Target, histone H2A from Nephilidae: MPGKTKKKLSKYEKYLRHKNIAIDWVRNNLKEIIKGDVDHETALYMASVLDYAIAEVVEVSNEIANARHSPSGVIEVEDIKATLDLDLELHQLFETCMIIYEMWRYYDSM

Starting design, a 70-residue minibinder: MIELTKEQEEFLKAAAKYAKEYMKEVTKEAEKVLEKDEPPRFLKLFFGEEGGELVFEILKRRLRRRLRRR

Predicted complex (target, then binder):
């Protein structure tokens, strides 16, 4: 729909809010591990790696949902579980990254 | 078999809803890190030596595959 303008948060604004929360969380955790200052760029890069890990899980879940004839365009939790059960790399990645990333979302609470 | 808490399920549903909207931004930012030959020090500090190498190698391999599809 051309001209579909909405006054609510834009896609980019939602992205920035998520990214800023992730950056702050990463920065605080890295400061504790390093026992020193962590610059914004380092925290940004780390958050970007974690975000990409999530994006890979979601992309494969979408492919699995389509291949298993689930409703088109809708990813269900079961598709994500199947992804993590079938894809060893993403399973290991999830265990390493997702617990940390879930804490970011929890702090966002919204 | 993975068991997910209700918090994890809720998070992953929300993440799925938004992942395609910002995939290009996420990929471009991650590429700056993943194009290097070796894992950056912050990955090894955050995840430990083995965890950092694992995360780096998995994501680098998958990013390379994604870029090849272009």
């Amino acid at each position: 729909m051309p001209g579909k303008t909405k006054k609510k948060l834009s896609k980019y604004e939602k992205y920035l809010r998520h990214k800023n929360i992730a950056i702050d969380w990463v920065r605080n955790n890295l400061k504790e591990i390093i026992k020193g200052d962590v610059d914004h760029e380092t925290a940004l890069y780390m958050a970007s790696v974690l975000d990409y890990a999530i994006a890979e899980v979601v992309e494969v879940s979408n492919e699995i949902a389509n291949a298993r004839h689930s409703p088109s365009g809708v990813i269900e939790v079961e598709d994500i579980k199947a992804t993590l059960d079938l894809d060893l790399e993403l399973h290991q990645l999830f265990e390493t990254c997702m617990i940390i990333y879930e804490m970011w979302r929890y702090y966002d609470s919204m | 078999m993975i068991e997910l808490t209700k918090e994890q399920e809720e998070f992953l549903k929300a993440a799925a809803k938004y992942a395609k909207e910002y995939m290009k931004e996420v990929t471009k930012e991650a590429e700056k890190v993943l194009e290097k030959d070796e894992p950056p020090r912050f990955l090894k500090l955050f995840f430990g030596e083995e965890g950092g190498e694992l995360v780096f190698e998995i994501l680098k391999r998958r990013l390379r595959r994604r870029l090849r599809r272009r």

The site is mostly helical. The binder's first helix runs past target Val77, Ile54, Tyr15 and Tyr52, its second meets hydrophobic residues around target Met46, and its third faces target Leu93 and the acidic Glu56, Glu59 and Glu89. All structures and binding outcomes here are computed, not measured. Below, residues belong to the binder unless assigned to the target.

## Mutant 1

Together, Glu25Lys, Leu45Ile and Phe47Val greatly weaken predicted binding. No reliable complex emerges, so only the old contacts offer clues. Glu25 lies against target Tyr15, Leu45 against target Ile34, and Phe47 among target Met46, Leu50, Thr96, Cys97 and Ile100, a pocket that valine is probably too small to fill.

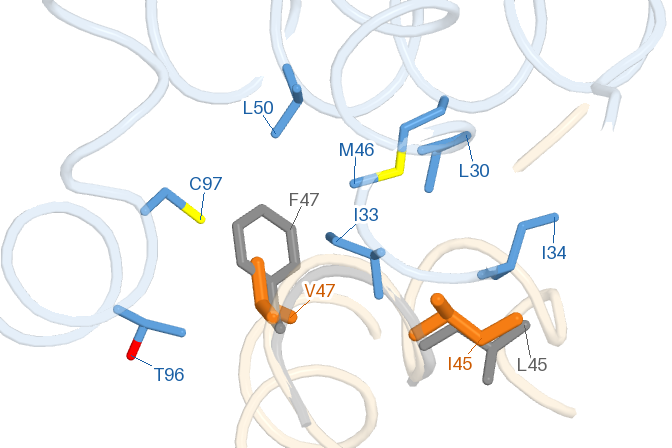
Phe47Val and Leu45Ile near target Ile34, Met46 and Cys97, with old side chains gray, new ones orange and target residues blue. In every panel, a dashed line is a polar contact in that particular model; the text follows the consensus of the predictions, so the two can differ.

## Mutant 2

According to the prediction, Glu7Gly, Tyr18Phe and Ile58Val make the binder better at holding the target. Tyr18 has no lasting contact, whereas Phe18 meets target Tyr15 and His18, perhaps settling more easily without the hydroxyl. Gly7 grazes target Arg105, and Val58 keeps the contact with target Glu89. All three substitutions carry forward.

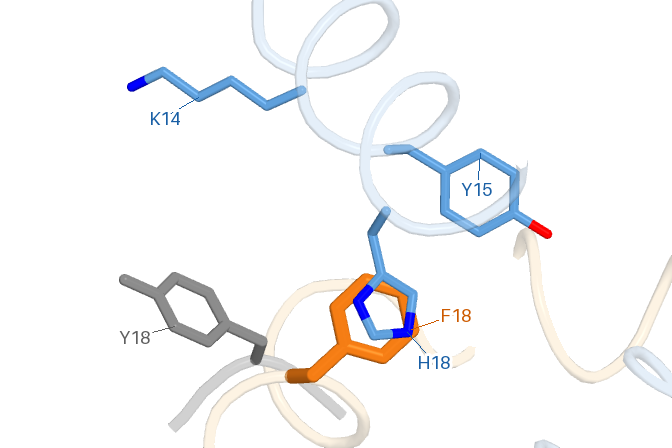
Tyr18Phe beside target Lys14, Tyr15 and His18.

## Mutant 3

Calculations indicate that Val26Ile and Thr27Val favor complex formation. The larger Ile26 retains target Asp51 and Tyr52 while also reaching Tyr15 and Ala55. Val27 rests against target Tyr52, which threonine only brushes. Extra nonpolar surface plausibly improves the first helix's fit, and both substitutions are kept.

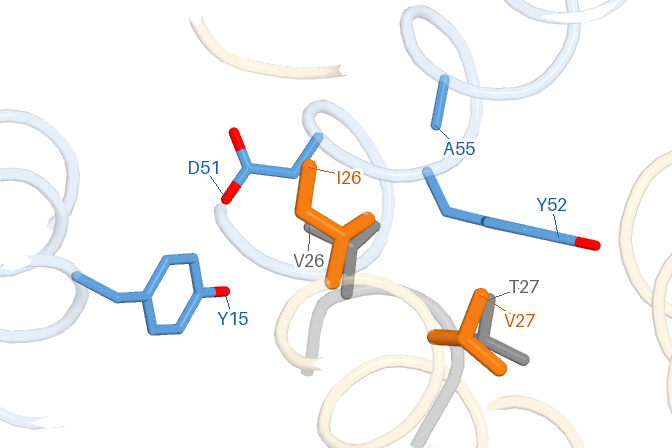
Val26Ile and Thr27Val with target Tyr15, Asp51, Tyr52 and Ala55.

## Mutant 4

Once Leu4Phe, Glu25Thr and Leu54Asn are introduced, the predicted interaction weakens sharply. The mutant cannot be placed with confidence. Beforehand, loop residue Leu4 contacts target Lys81 and Phe94, Glu25 meets target Tyr12 and Tyr15, and Leu54 meets target Gln92. Any of these patches could be disturbed.

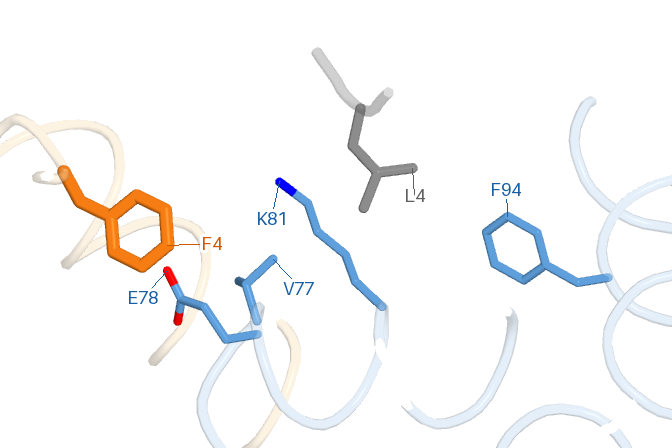
Leu4Phe overlaid on the earlier pose, near target Lys81 and Phe94.

## Mutant 5

Set against the best design so far, the Phe11Met, Glu25Lys and Arg66Tyr mutant is a far weaker predicted binder. Its position on the target is uncertain. Tyrosine cannot replace Arg66's salt bridges to target Glu56 and Glu59, methionine lacks the ring that meets target Tyr101 and Trp104, and Lys25 reverses a charge.

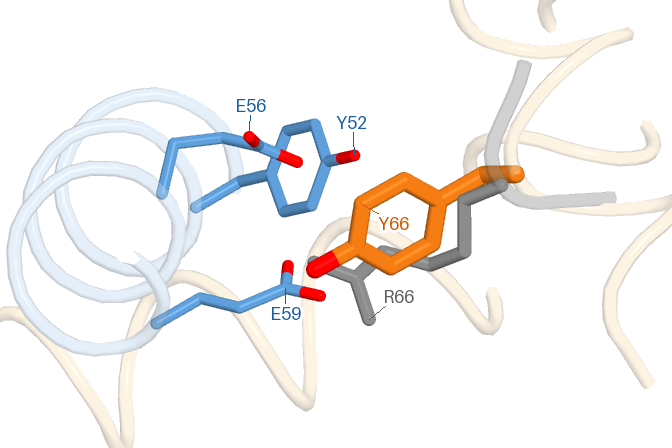
Arg66Tyr overlaid on the earlier pose, near target Tyr52, Glu56 and Glu59.

## Mutant 6

Glu25Val with Phe47Ser greatly weakens modelled binding. Val25 still touches target Tyr12 and Tyr15, but the small, polar Ser47 only skims target Thr96 and gives up phenylalanine's other contacts. An emptied hydrophobic pocket is a likely cost, though the lost charge at position 25 may also matter.

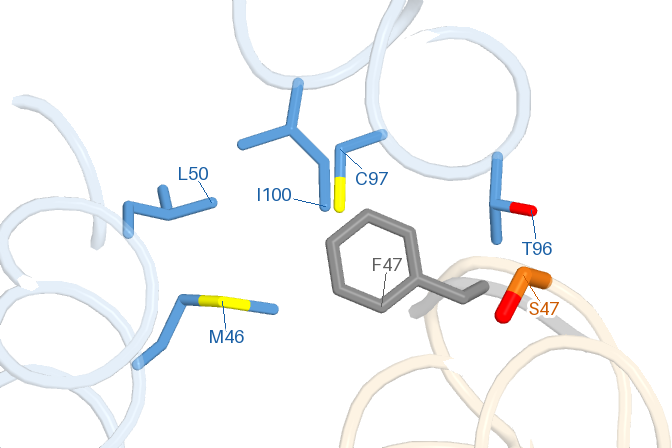
Phe47Ser among target Met46, Leu50, Thr96, Cys97 and Ile100.

## Mutant 7

In the prediction, Phe11Trp, Glu25Val and Leu59Met make the binder much worse at holding the target. Trp11 loses target Trp104, Val25 keeps its neighbors, and Met59 adds target Val49. Elsewhere, Leu12 leaves target Ile80 and Arg66 loses its hydrogen bond to target Tyr52, suggesting a broader change in fit.

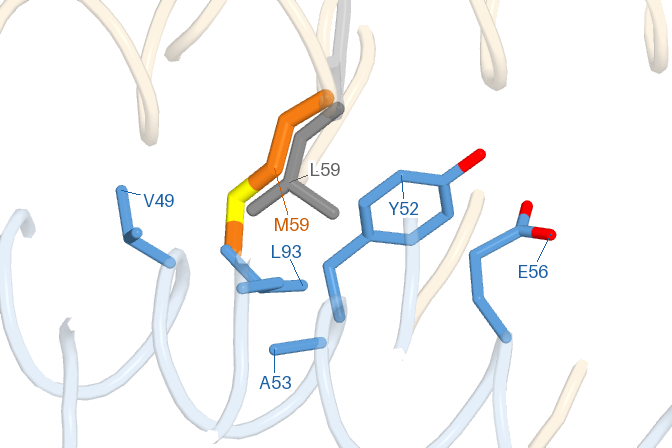
Leu59Met beside target Val49, Tyr52, Ala53 and Leu93.

## Mutant 8

Calculations indicate that Met23Pro, Ile26Phe and Val58Phe strongly disfavor complex formation. No dependable bound structure results. Proline lacks a backbone amide hydrogen and may distort the first helix where Met23 meets target Ala55. Phe26 may also crowd the space between target Tyr15 and Tyr52.

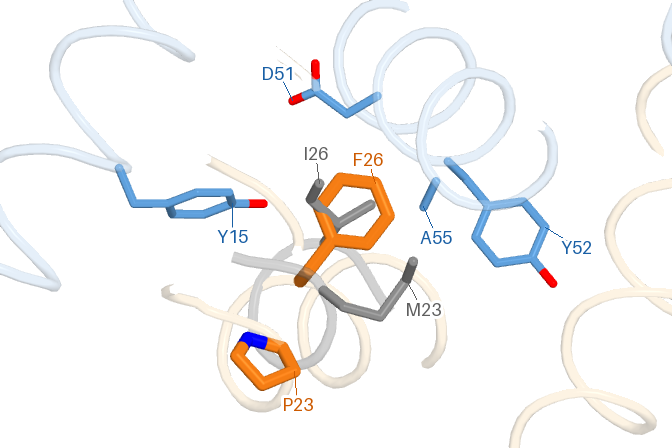
Ile26Phe and Met23Pro near target Tyr15, Tyr52 and Ala55.

## Mutant 9

With Leu4Phe, Phe47Lys and Val58Phe in place, the modelled interaction weakens greatly. Lys47 holds none of phenylalanine's contacts, consistent with the cost of burying a charge, and Phe4 loses target Phe94. Phe58 trades target Glu89 for Ala53, Leu90 and Leu93, but this new hydrophobic packing evidently does not compensate.

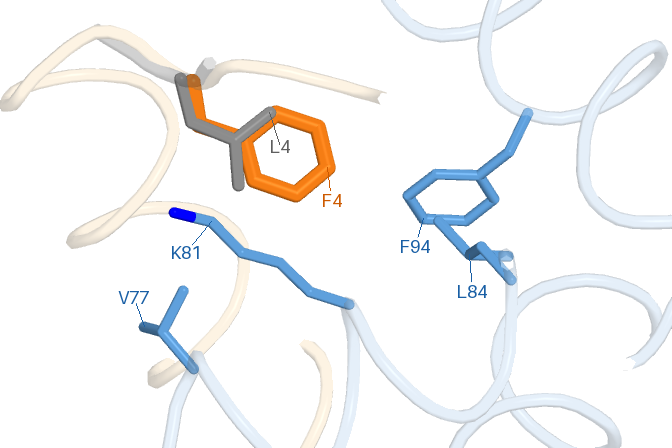
Leu4Phe near target Val77, Lys81, Leu84 and Phe94.

## Mutant 10

The Phe11Tyr, Leu34Ala and Leu43Asn mutant is predicted to bind far more weakly than the best design so far. Tyr11 exchanges target Ile54 and Tyr101 for Met98, Ala34 falls short of target Tyr52, and polar Asn43 loses target Val49. Removing both leucines probably thins the hydrophobic interface.

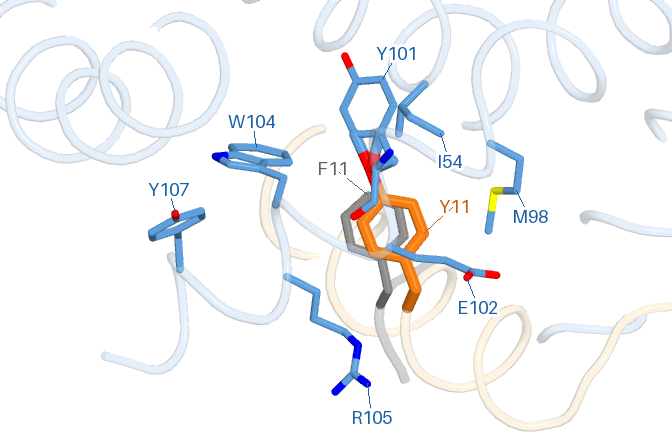
Phe11Tyr among target Ile54, Met98, Tyr101 and Trp104.

## Mutant 11

Glu3Lys, Arg61Ala and Arg64Lys together strengthen predicted binding. None of the new side chains makes a lasting target contact. Arg61's salt bridge to target Glu89 passes to Arg65, while Val58 gains target Leu93 and Leu59 gains target Val49, which Leu43 releases. The benefit may be indirect, through a better seated third helix. All three substitutions carry forward.

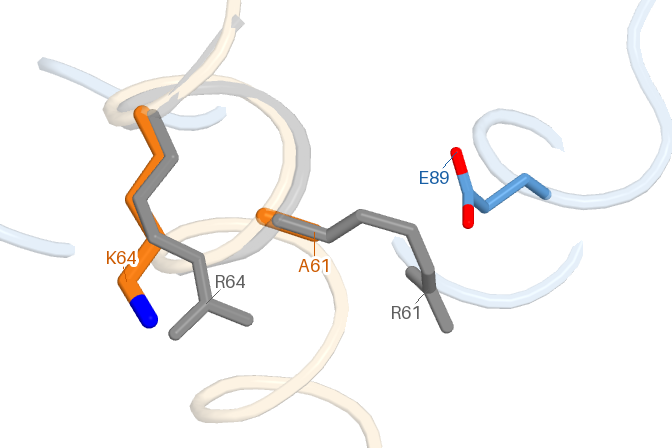
Arg61Ala and Arg64Lys with target Glu89.

## Mutant 12

According to the prediction, Phe11Tyr, Lys28Glu and Leu59Phe make the binder worse at holding the target. Each sheds contacts that may matter. Tyr11 leaves target Tyr101, Trp104 and Arg105, and Glu28 leaves target Tyr12. Despite its greater size, Phe59 loses target Ala53 and Leu93.

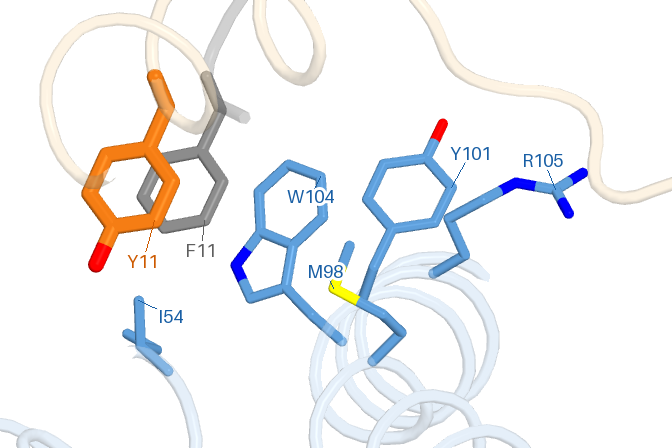
Phe11Tyr near target Tyr101, Trp104 and Arg105.

## Mutant 13

By calculation, Ile2Phe, Tyr22Leu and Glu25Arg strongly disfavor the complex. The new contacts cannot be reliably assigned. Tyr22 and Glu25 both lie against target Lys11 and Tyr15, so losing a ring and placing a positive charge near that lysine could each hurt.

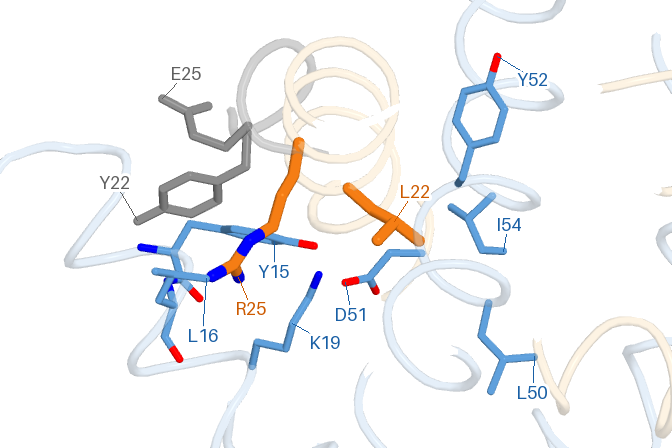
Tyr22Leu and Glu25Arg overlaid on the earlier pose, near target Tyr15, Lys19 and Asp51.

## Mutant 14

Once Ile2Phe, Phe18Tyr and Glu25Asp are introduced, the computed interaction weakens sharply. Phe2 exchanges target Lys81 for Glu95. The shorter Asp25 keeps its charge but loses target Lys11, hinting that reach matters. Tyr18 actually gains a hydrogen bond to target Asp51, and the contacts do not readily explain so large a drop.

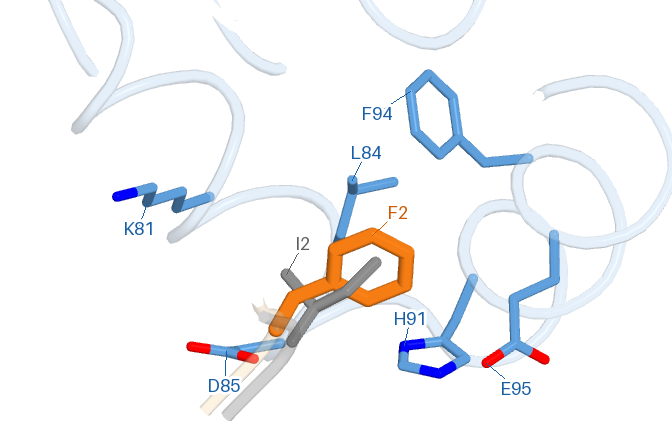
Ile2Phe among target Lys81, Leu84, His91, Phe94 and Glu95.

## Mutant 15

Compared with the best design so far, the Phe42Trp and Leu59Met mutant is a much weaker predicted binder. Trp42 leaves target Tyr45 but gains target Ile34 and a hydrogen bond to target Thr42. Met59 loses target Val49. Poorer shape matching is possible, but these mixed changes leave the size of the effect unexplained.

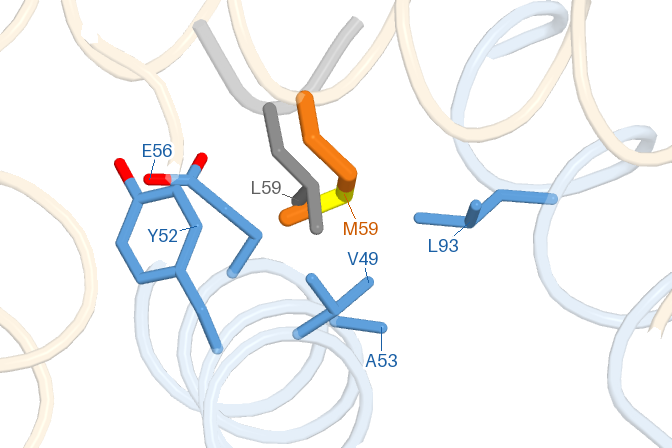
Leu59Met with target Val49, Tyr52, Ala53 and Leu93.

## Mutant 16

Glu21Phe with Phe47Ala weakens predicted binding. Phe21 preserves the packing and backbone hydrogen bond with target Lys11 but cannot form the salt bridge. Ala47 scarcely reaches target Thr96 and loses target Met46, Cys97 and Ile100, again suggesting an underfilled pocket.

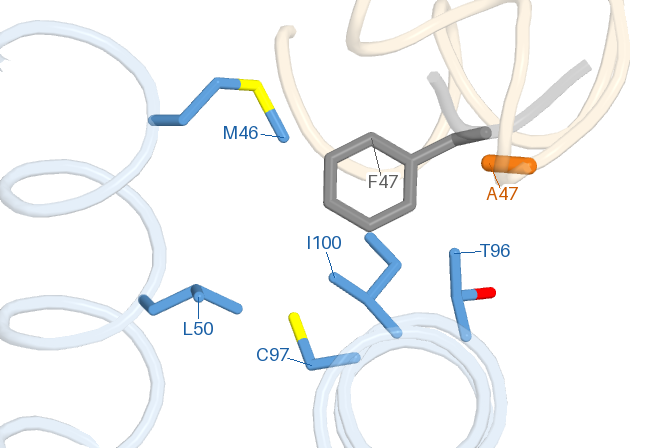
Phe47Ala among target Met46, Thr96, Cys97 and Ile100.

## Mutant 17

In the prediction, Phe18Gln, Leu43Met and Leu59Tyr leave the binder far less able to hold the target. No trustworthy arrangement is found. Gln18 removes the ring beside target Tyr15 and His18, while Tyr59 may be too bulky and polar for leucine's place between target Val49 and Leu93.

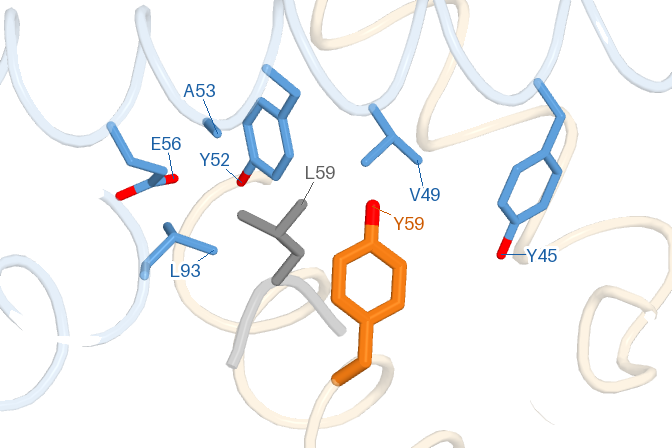
Leu59Tyr overlaid on the earlier pose, near target Val49, Tyr52 and Leu93.

## Mutant 18

Calculations indicate that Glu9Trp, Glu29Arg and Val33Leu strongly disfavor complex formation. Trp9 gains target Ile80 but forfeits a salt bridge to target Lys81. Arg29 loses the hydrogen bond to target Tyr12 and the salt bridge to target Lys19. Leu33 adds a backbone hydrogen bond to target Tyr45, so the lost charge pairs seem the likelier cost.

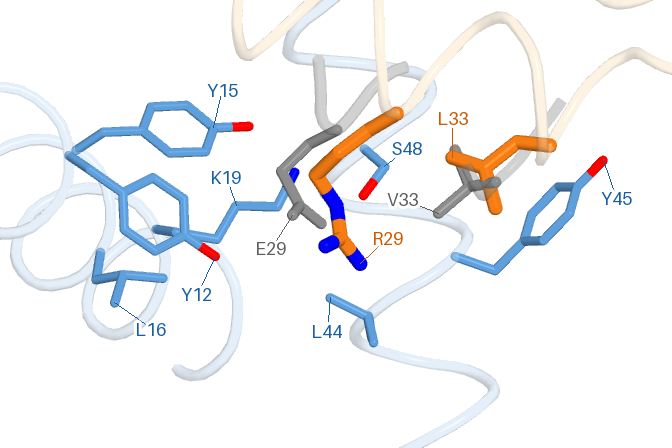
Glu29Arg and Val33Leu near target Tyr12, Lys19, Tyr45 and Ser48.

## What the predictions favor

Mutant 11 is the best design overall, with far better predicted binding than the start. It carries Glu3Lys, Glu7Gly, Tyr18Phe, Val26Ile, Thr27Val, Ile58Val, Arg61Ala and Arg64Lys.

Final sequence: MIKLTKGQEEFLKAAAKFAKEYMKEIVKEAEKVLEKDEPPRFLKLFFGEEGGELVFEVLKARLKRRLRRR

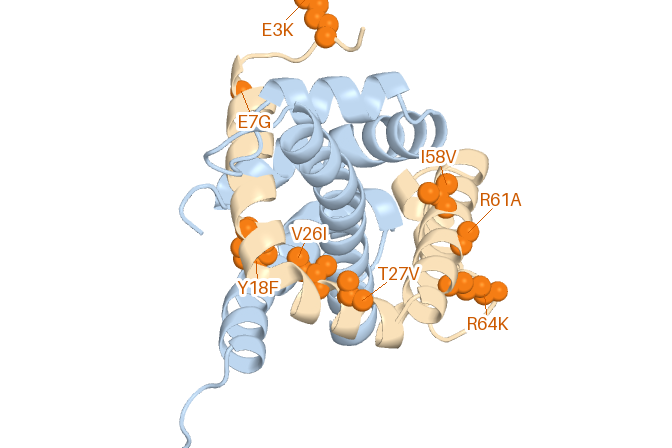
The final complex, with the target pale blue, the binder pale orange and side chains that differ from the start as orange spheres.

Because substitutions always come in groups, preferences at single positions are inferences. The predictions favor closely fitted hydrophobic side chains: Phe47 in the pocket by target Met46 and Ile100, Leu59 between target Val49 and Leu93, Phe11 against target Tyr101 and Trp104, and Phe42 beside target Tyr45. Around target Tyr15 and Tyr52, they favor modest nonpolar changes such as Phe18, Ile26 and Val27.

They also favor complementary charges, with glutamates at positions 9, 21, 25 and 29 near target lysines, and arginines at 62, 65 and 66 facing the target's acidic patch. They argue against replacing Glu25, putting a small or charged residue at 47, introducing proline within the first helix, or enlarging side chains that already fit at 11, 42 and 59.